The binder covers a surface of the FidL-like membrane protein from Enterobacterales that consists mostly of β-strands, with an exposed strand edge beside a largely hydrophobic patch.

Target sequence: MKIRWPTWALLCGIIAIMIGYWKVGNKKPETILSCRSQAKLIFDEKPDSPIFNGTYALRLNSNGSGVIGITGMLTIGGQNHRVLHTVIVHYRTLDAEQGWFDVRRSDDAIEEDDNTPKRVINTYLLGCISGKIPRVFRVSRWNDKAYMIGNMHSPIMVCSRTDD

Starting minibinder, 66 residues: ELVYEGIDNFDEAMAILREGAKLKKKVKLHLKIGVPIRFDFTNASDGSNVPVTITFPPGFDFDKFN

Here is the predicted structure of the unmutated complex.
Amino acid sequence: MKIRWPTWALLCGIIAIMIGYWKVGNKKPETILSCRSQAKLIFDEKPDSPIFNGTYALRLNSNGSGVIGITGMLTIGGQNHRVLHTVIVHYRTLDAEQGWFDVRRSDDAIEEDDNTPKRVINTYLLGCISGKIPRVFRVSRWNDKAYMIGNMHSPIMVCSRTDD
Amino acid sequence: ELVYEGIDNFDEAMAILREGAKLKKKVKLHLKIGVPIRFDFTNASDGSNVPVTITFPPGFDFDKFN
């Protein structure tokens, strides 16, 4: 069976269109912010106060989504709990020049640490992004290697750039 | 070490933190919003993975720190 030239042109066009849709559909969003922050959080200023020592990793993508990763050790009453927790967030840019963002937590928590109850993570380590309303955050350049992340009241932590 | 009280906005605090980094001194910030949060920023001059210590008062309500 011979395929005429117009038939070949149509098949090539259809194939090219399908490849184009596949490539567009598979394109990953660009990363607009990727950084890590070392932090020590002390709660209640008592001898047996919960203490977190570890790392917050932040990643914001151009599609309005982001990820917050928490890794480290939470000490409560002299007992150590390993923390490994990842939260998906959604954000809107309120002011790109000054770096104001409107951040909301997603229900799509990805991973929970084996030794740390979800209640403790939500209360102590994610308290600033929990709740019914979006939280306003500021991301300002600290220097060529880091951002300062905070809210309208204060800076909170220095977040060192990761080149990804 | 430098200790500042009555802080209530990001830009004011940033100017203080930049001065502390220039002088290579620790900076402690006590917020004005009626909840005494202490931030201990150690040397951040090179912008590398600089630890921060944050101390929250008893019963701290994160909704007030919006």
């Amino acid at each position: 069976m011979k395929i005429r030239w117009p038939t070949w042109a149509l098949l090539c066009g259809i194939i090219a269109i399908m490849i184009g849709y596949w490539k567009v559909g598979n394109k990953k969003p660009e990363t607009i912010l990727s950084c890590r922050s070392q932090a020590k959080l002390i709660f209640d200023e008592k001898p047996d106060s919960p203490i977190f020592n570890g790392t917050y990793a932040l990643r914001l993508n151009s599609n309005g989504s982001g990820v917050i990763g928490i890794t480290g050790m939470l000490t409560i009453g002299g007992q150590n709990h390993r923390v490994l927790h990842t939260v998906i967030v959604h954000y809107r840019t309120l002011d790109a020049e000054q770096g104001w963002f409107d951040v909301r937590r997603s229900d799509d928590a990805i991973e929970e640490d084996d030794n740390t109850p979800k209640r403790v993570i939500n209360t102590y380590l994610l308290g600033c992004i929990s709740g019914k309303i979006p939280r306003v955050f500021r991301v300002s350049r600290w220097n060529d290697k880091a951002y300062m992340i905070g809210n309208m009241h204060s800076p909170i932590m220095v977040c060192s750039r990761t080149d990804d | 070490e430098l200790v500042y009280e009555g802080i209530d906005n990001f830009d004011e605090a940033m100017a203080i933190l930049r001065e502390g980094a220039k002088l290579k001194k620790k900076v402690k910030l006590h917020l004005k919003i009626g909840v005494p949060i202490r931030f201990d920023f150690t040397n951040a001059s090179d912008g590398s993975n600089v630890p921060v210590t944050i101390t929250f008062p008893p019963g701290f309500d994160f909704d007030k720190f919006n």

All structures here are computed, and every statement about binding is a prediction drawn from a modeled interface, with nothing measured.

Initially, the binder's first helix lies across target Trp142, Met148 and Pro155, while its fourth strand pairs with the target backbone from Gln38 to Asp44. Each step modifies the parent sequence, meaning the best design so far, and substitutions are discarded unless stated otherwise. Residues belong to the binder unless assigned to the target.

## Step 1: Positions 8, 10 and 17

The first variant has glutamate in place of Asp8, glutamine in place of Phe10 and threonine in place of Leu17. Asp8 only grazes the target, whereas the helical Phe10 and Leu17 together cover a patch including target Trp142, Met148 and Pro155. If we introduce these substitutions, we predict much looser binding. No reliable pose emerges, plausibly because the helix loses two hydrophobic anchors.

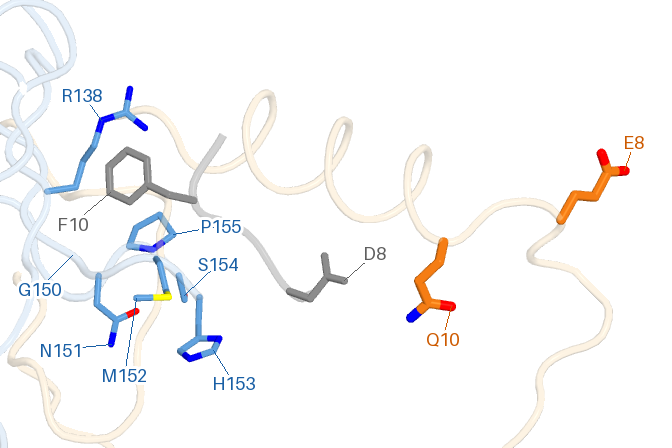
Glutamine at 10 and glutamate at 8, overlaid on the parent pose near target Arg138, His153 and Pro155, with old side chains gray, new ones orange and target residues blue. These views use one predicted model apiece and draw its polar contacts as dashes; a bond that most other predictions lack is treated as absent in the text.

## Step 2: Positions 14, 41 and 44

Next come asparagine in place of Met14, methionine in place of Phe41 and leucine in place of Ala44. Met14 rests on target Trp142, Met148 and Pro155, Phe41 meets target Pro155 and Ile156, and Ala44 brushes target Trp142. The expected effect is that binding gets much weaker. The binder cannot be placed with confidence, and a polar amide on the hydrophobic patch is one possible cause.

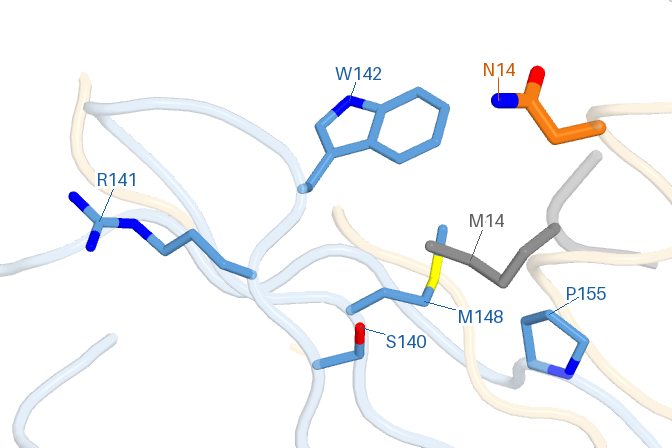
Asparagine at 14, overlaid on the parent pose near target Trp142, Met148 and Pro155.

## Step 3: Positions 21 and 62

This step puts glycine in place of Ala21, which touches target Trp142, and tyrosine in place of Phe62, which lies against target Gly127 and Cys128. Due to this pair, the predicted interaction is severely undermined. The bound arrangement is uncertain: glycine may loosen the helix, or the added hydroxyl may fit poorly.

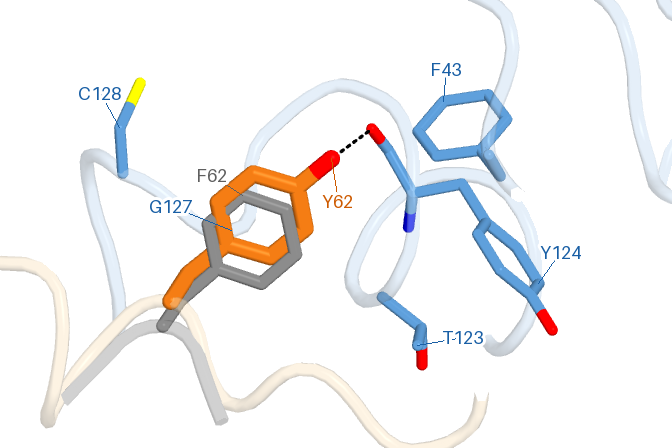
Tyrosine at 62 near target Phe43, Gly127 and Cys128.

## Step 4: Positions 7 and 29

Ile7 and Leu29 only skim target His153 and Ser154, respectively. With valine in place of Ile7 and serine in place of Leu29, the design is predicted to be a far poorer binder than the parent sequence. No dependable pose results. Such faint contacts do not explain the loss, although Leu29, in the second strand, may support the binder's fold.

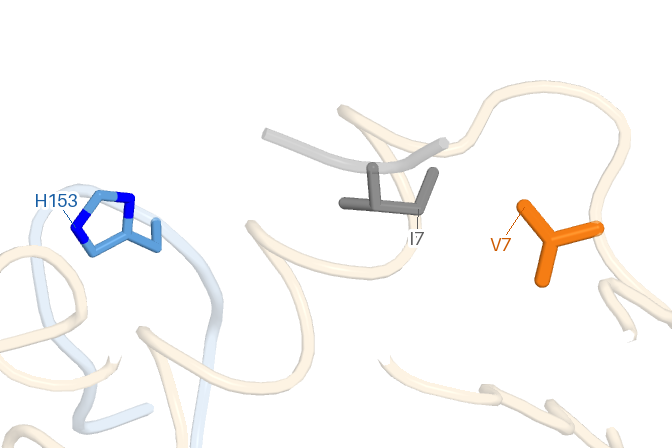
Valine at 7, overlaid on the parent pose beside target His153.

## Step 5: Positions 49, 50, 51 and 58

The loops flanking the fourth strand receive proline in place of Asn49, isoleucine in place of Val50, leucine in place of Pro51 and alanine in place of Pro58. The Asn49 backbone hydrogen-bonds to target Ser160, Val50 and Pro51 graze target Gln38, and Pro58 rests on target Asp44. Under these substitutions, the interface is predicted to become stronger, and all four are carried forward.

Pro49 now meets target Trp142 and Val158, Leu51 covers target Gln38 and Ala39, and Ala58 forms a backbone hydrogen bond with target Asp44. Replacing proline frees a backbone NH, so extended strand pairing may contribute alongside the added packing.

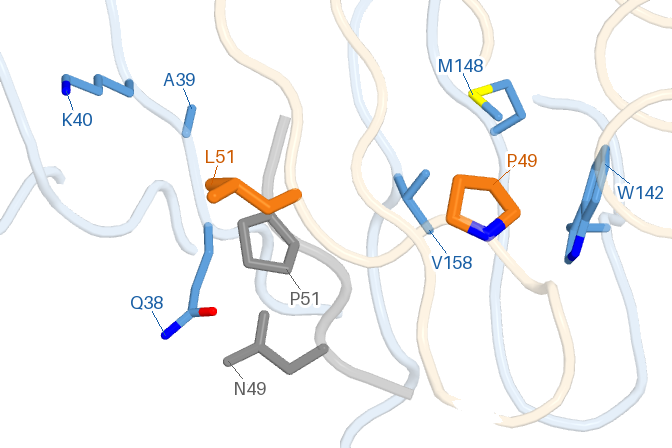
Proline at 49 and leucine at 51 near target Gln38, Ala39, Trp142 and Val158, with the old binder overlaid on the new pose.

## Step 6: Positions 9, 14 and 31

Here methionine stands in place of Asn9, leucine in place of Met14 and serine in place of Leu31. The original residues contact the backbone of target His153, the hydrophobic patch and target Ser154, respectively. This variant is expected to bind less avidly than the parent sequence. Positions 9 and 14 keep their partners, but Ser31 loses contact, suggesting that nonpolar bulk is useful there.

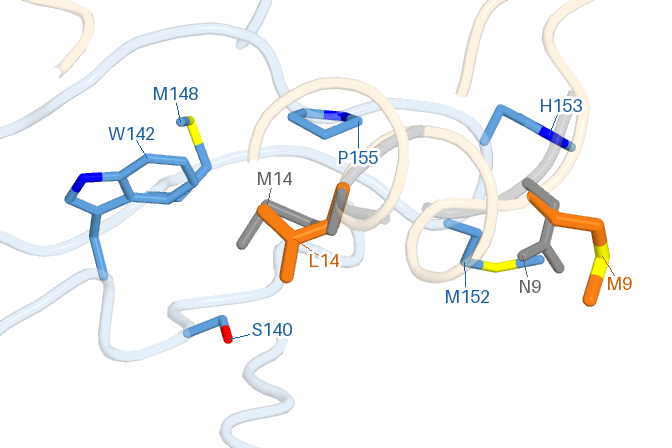
Leucine at 14 and methionine at 9 near target Trp142, Met148 and His153.

## Step 7: Positions 9, 29, 51 and 66

The substitutions are serine in place of Asn9, asparagine in place of Leu29, aspartate in place of Leu51 and leucine in place of Asn66. Asn9 bonds to target His153, Leu29 is marginal, Leu51 covers target Gln38 and Ala39, and Asn66 meets target Arg135. If we introduce all four, we expect much looser binding. Without a trustworthy pose the cause is unclear, but making two leucines polar could cost both internal and interfacial packing.

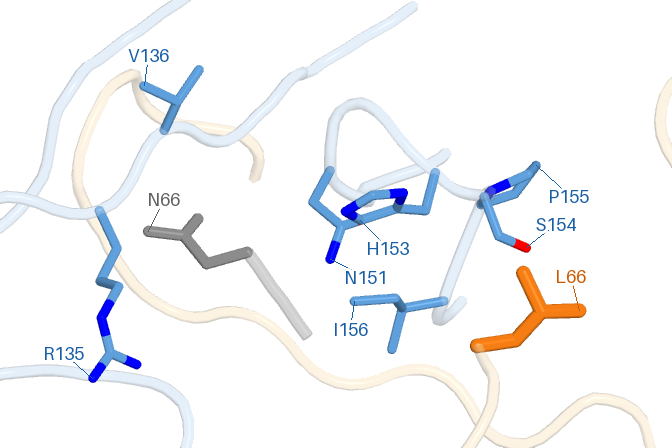
Leucine at 66, overlaid on the parent pose near target Arg135, Val136 and Asn151.

## Step 8: Positions 13 and 46

This variant carries serine in place of Ala13, a helix residue against target Pro155, and asparagine in place of Asp46, a loop residue with no stable partner. The predicted effect is that binding gets stronger, and both enter the parent sequence. Ser13 still fits against target Pro155, while the Asn46 backbone bonds to target Asn143. That bond or the removal of a charge may help, though neither substitution is tested alone.

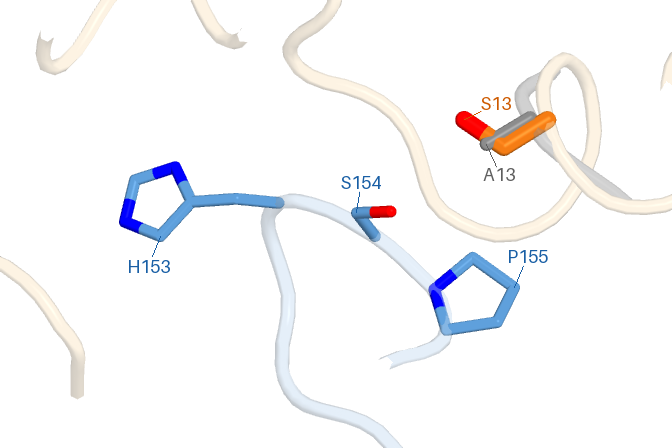
Serine at 13 beside target His153, Ser154 and Pro155.

## Step 9: Positions 11 and 56

Asp11 forms a salt bridge with target Arg138, while Phe56 lies on target Phe43 and pairs with the backbone of target Ile42 and Asp44. Due to asparagine in place of Asp11 and glutamine in place of Phe56, the modeled interaction is greatly undermined. The salt bridge becomes a neutral hydrogen bond, and Gln56 scarcely reaches the target strand. Both losses probably matter.

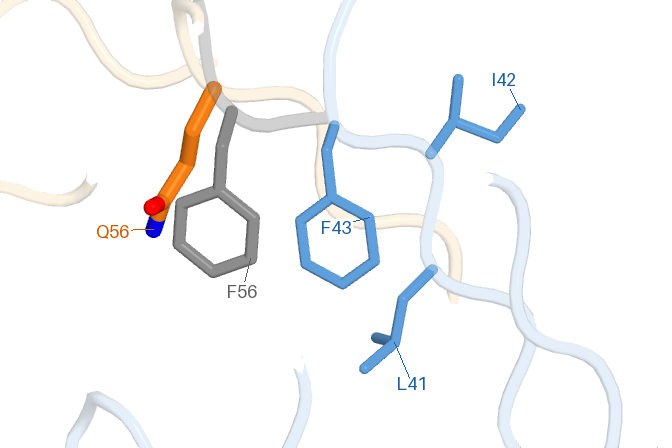
Glutamine at 56 beside target Leu41, Ile42 and Phe43.

## Step 10: Positions 48, 59 and 66

Three loop sites change, with proline in place of Ser48, histidine in place of Gly59 and leucine in place of Asn66. Ser48 bonds to target Asn143, Gly59 brushes target Glu45, and Asn66 contacts target Arg135 and Val136. The resulting binder is predicted to be on par with the parent sequence. Leu66 settles against target Cys128, Arg135 and Phe137, perhaps offsetting the lost hydrogen bonds. It therefore seems an unlikely cause of the decline in step 7.

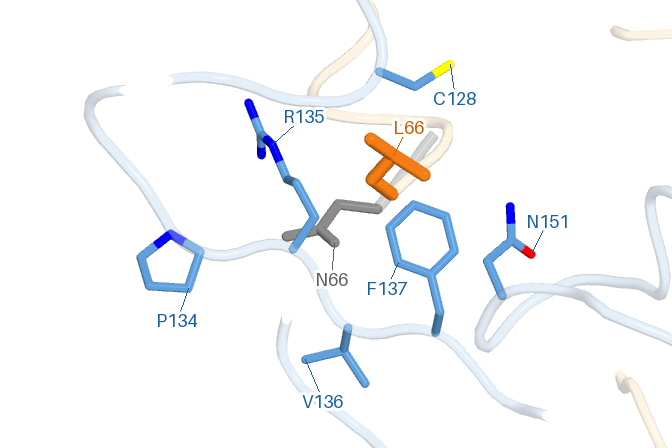
Leucine at 66 near target Cys128, Arg135 and Phe137.

## Step 11: Positions 8, 17, 52 and 57

This step puts glutamine in place of Asp8, alanine in place of Leu17, threonine in place of Val52 and leucine in place of Pro57. Asp8 bonds to target His153, Leu17 covers target Trp142 and Pro155, Val52 pairs with target Lys40, and Pro57 grazes target Asp44. Under these changes, the interface is expected to become much weaker. No credible pose remains. As in step 1, shortening Leu17 is a plausible but unisolated cause.

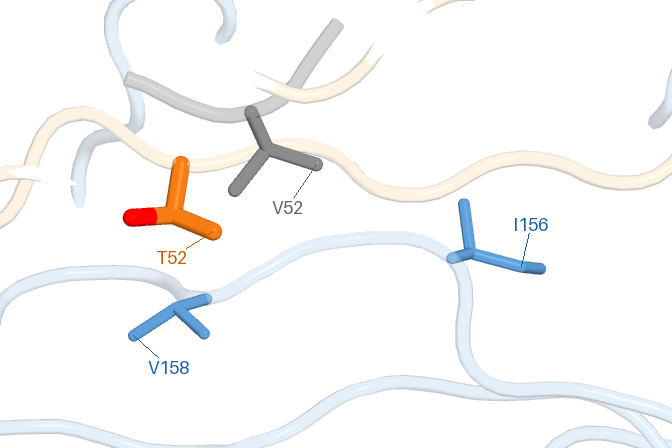
Threonine at 52 near target Ile156 and Val158.

## Step 12: Positions 9, 30 and 38

The binder takes aspartate in place of Asn9, tyrosine in place of His30 and glutamate in place of Arg38. Of these, only Asn9 has a steady partner, the backbone of target His153. This variant is predicted to bind more avidly and becomes the parent sequence.

Asp9 keeps the backbone bond, and the two strand residues remain off the interface. Elsewhere, Pro49 gains contact with target Gln38, and Phe65 with target His153. The substituted residues' own contacts do not explain the improvement.

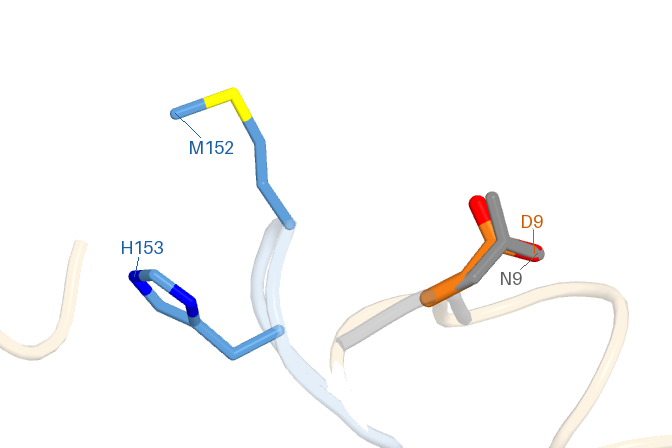
Aspartate at 9 beside target Met152 and His153.

## Step 13: Positions 5, 13, 47 and 58

Next are arginine in place of Glu5, isoleucine in place of Ser13, aspartate in place of Gly47 and proline in place of Ala58. Ser13 touches target Pro155 and Ala58 bonds to target Asp44, while the others lack stable partners. If we introduce this set, predicted binding holds steady. Ile13 adds contact with target Ser154 and Asp47 forms a salt bridge with target Lys145, possibly balancing hydrogen bonds lost at positions 8, 9 and 58.

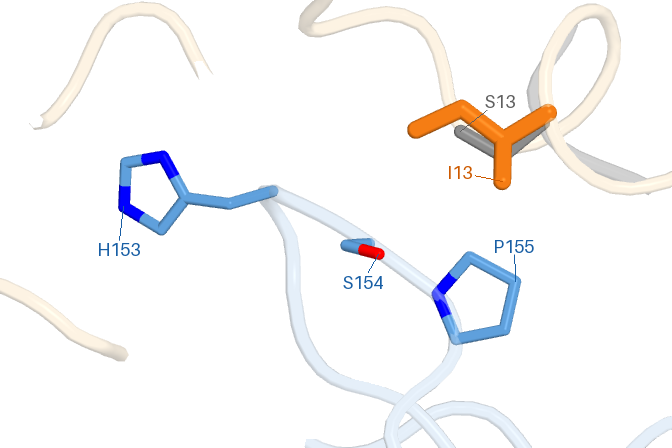
Isoleucine at 13 beside target His153, Ser154 and Pro155.

## Step 14: Positions 33 and 62

Two loops change, with alanine in place of Ile33, which rests on target His153, and tyrosine in place of Phe62, which covers target Gly127 and Cys128. The computed effect is that binding gets much weaker. Ala33 loses contact, and Tyr62 leaves target Cys128 while gaining a backbone hydrogen bond to target Arg135. Both Tyr62 variants fare badly, suggesting that the hydroxyl is unwelcome, although each also carries another substitution.

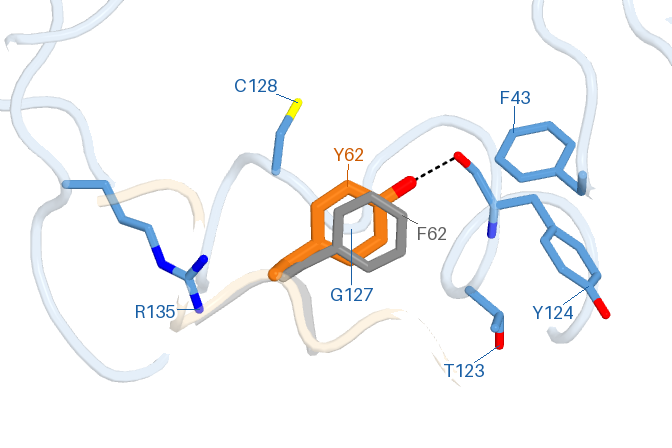
Tyrosine at 62 near target Gly127, Cys128 and Arg135.

## Step 15: Positions 7, 31 and 39

This variant has alanine in place of Ile7, phenylalanine in place of Leu31 and tyrosine in place of Phe39. Ile7 skims target His153, Leu31 meets target Ser154, and Phe39, in the third strand, lies among target Met148, Pro155, Ile156 and Val158. Due to these changes, the predicted interaction is undermined. Tyr39 bonds to the backbone of target Pro155 and Ile156 but packs less widely, so the new bonds may not repay the cost of burying a hydroxyl.

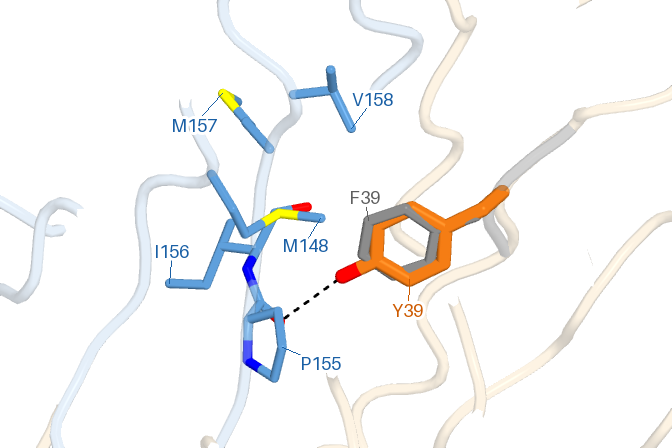
Tyrosine at 39 among target Met148, Pro155, Ile156 and Val158.

## Step 16: Positions 11, 56, 58 and 63

Here glutamate stands in place of Asp11, aspartate in place of Phe56, valine in place of Ala58 and threonine in place of Asp63. Asp11 and Asp63 form salt bridges with target Arg138 and Arg135, respectively, while Phe56 and Ala58 both bond to target Asp44. The prediction is a far poorer binder than the parent sequence.

Glu11 keeps its salt bridge, but Thr63 cannot, and both bonds to target Asp44 disappear. As in step 9, removing the ring from target Phe43 may release the end of the strand.

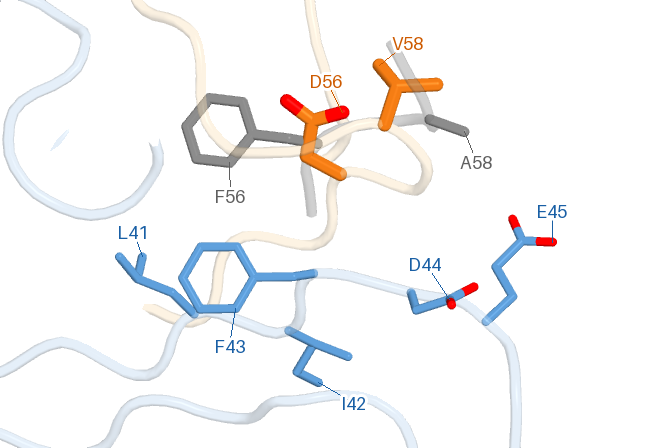
Aspartate at 56 and valine at 58 along target Leu41 to Glu45.

## Step 17: Positions 9 and 24

This step restores asparagine in place of Asp9, the backbone partner of target His153, and puts glycine in place of Lys24, a loop residue off the interface. Under this pair, the modeled interface becomes neither stronger nor weaker. The backbone bond persists, suggesting that the charge at position 9 is not the main source of the gain in step 12.

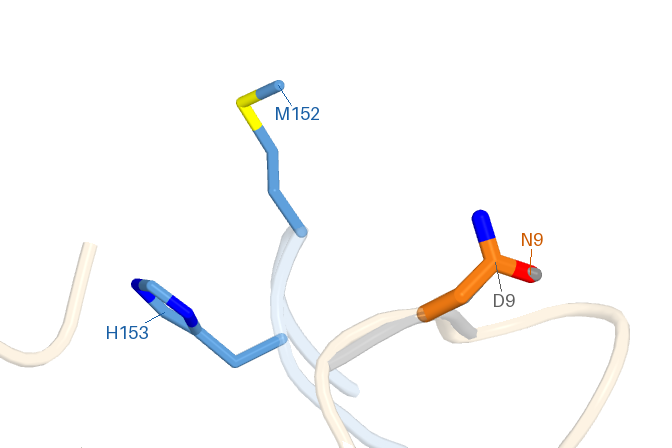
Asparagine at 9 beside target Met152 and His153.

## Step 18: Positions 7, 10, 48 and 53

The binder receives tyrosine in place of both Ile7 and Ser48, tryptophan in place of Phe10 and aspartate in place of Thr53. The first two make little or no contact, Phe10 fills the site around target Gly150, and Thr53 lies on target Lys40 and Ile42. This variant is expected to bind far less avidly than the parent sequence.

Trp10 occupies the same site, but the neighboring Asp8 and Asp9 hydrogen bonds and the Asp11 salt bridge vanish, perhaps displaced by the larger ring. Asp53 also loses target Ile42.

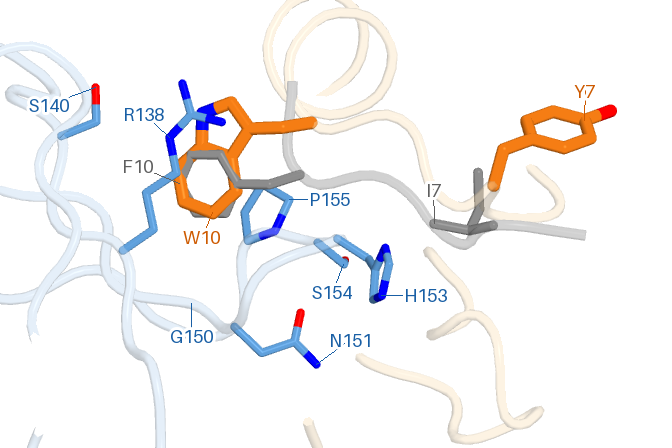
Tryptophan at 10 and tyrosine at 7 near target Arg138, Gly150, His153 and Pro155.

## Step 19: Positions 10, 49, 52 and 65

The substitutions are glutamine in place of Phe10, tyrosine in place of Pro49, leucine in place of Val52 and serine in place of Phe65. Phe10 sits on the hydrophobic patch, Pro49 and Val52 contact target Gln38, and Phe65 touches target Cys128, Asn151, His153 and Ile156. If we introduce these together, we predict much looser binding.

Tyr49 and Leu52 keep their partners, but Gln10 trades much of its packing for hydrogen bonds and Ser65 hardly reaches the target. Losing two aromatic anchors is the likeliest explanation.

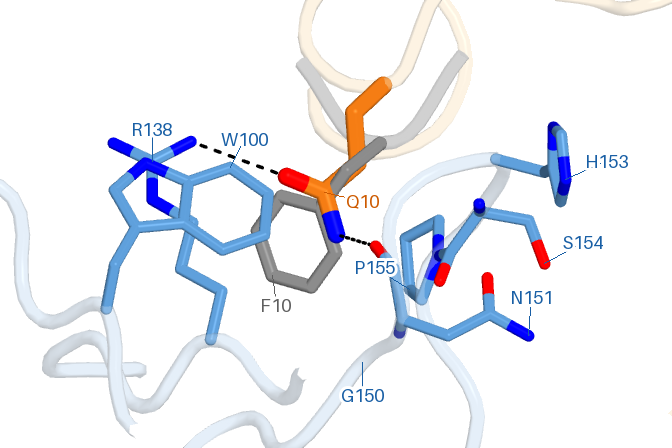
Glutamine at 10 near target Arg138, Asn151, Ser154 and Pro155.

## What the target favors

The best design is the one from step 12, which also retains the substitutions of steps 5 and 8. It is predicted to bind far better than the starting design, and its interface is modeled with confidence.

Final sequence: ELVYEGIDDFDESMAILREGAKLKKKVKLYLKIGVPIEFDFTNASNGSPILVTITFPAGFDFDKFN

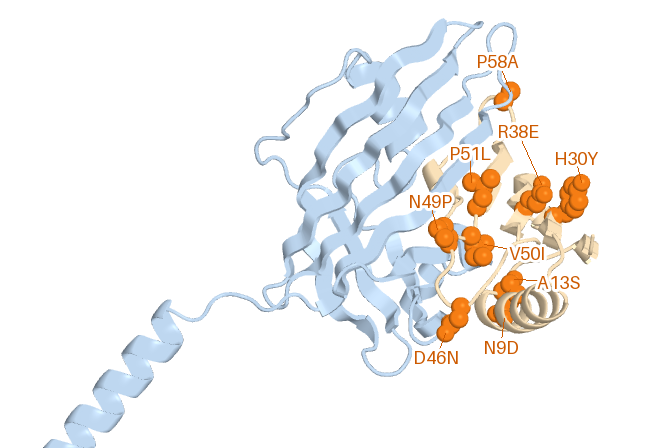
The final complex, with the target pale blue, the binder pale orange and side chains that differ from the start as orange spheres.

The predictions favor a helix that presents Phe10, Met14 and Leu17 to the patch around target Trp142, Met148 and Pro155, with acidic residues at 11 and 63 facing target Arg138 and Arg135. They also favor backbone pairing from Val52 to Ala58 along the target's strand edge, supported by a nonpolar residue at 51 and phenylalanine at 56. Phenylalanines at 39, 62 and 65 complete the packing, whereas positions 9, 13 and 66 appear more tolerant.

Because the substitutions always come in groups, these assignments remain inferences. Within that limit, the predictions argue against making the hydrophobic anchors polar, enlarging Phe10, adding hydroxyls at 39 or 62, and removing nonpolar bulk from positions 17, 29, 31 and 33.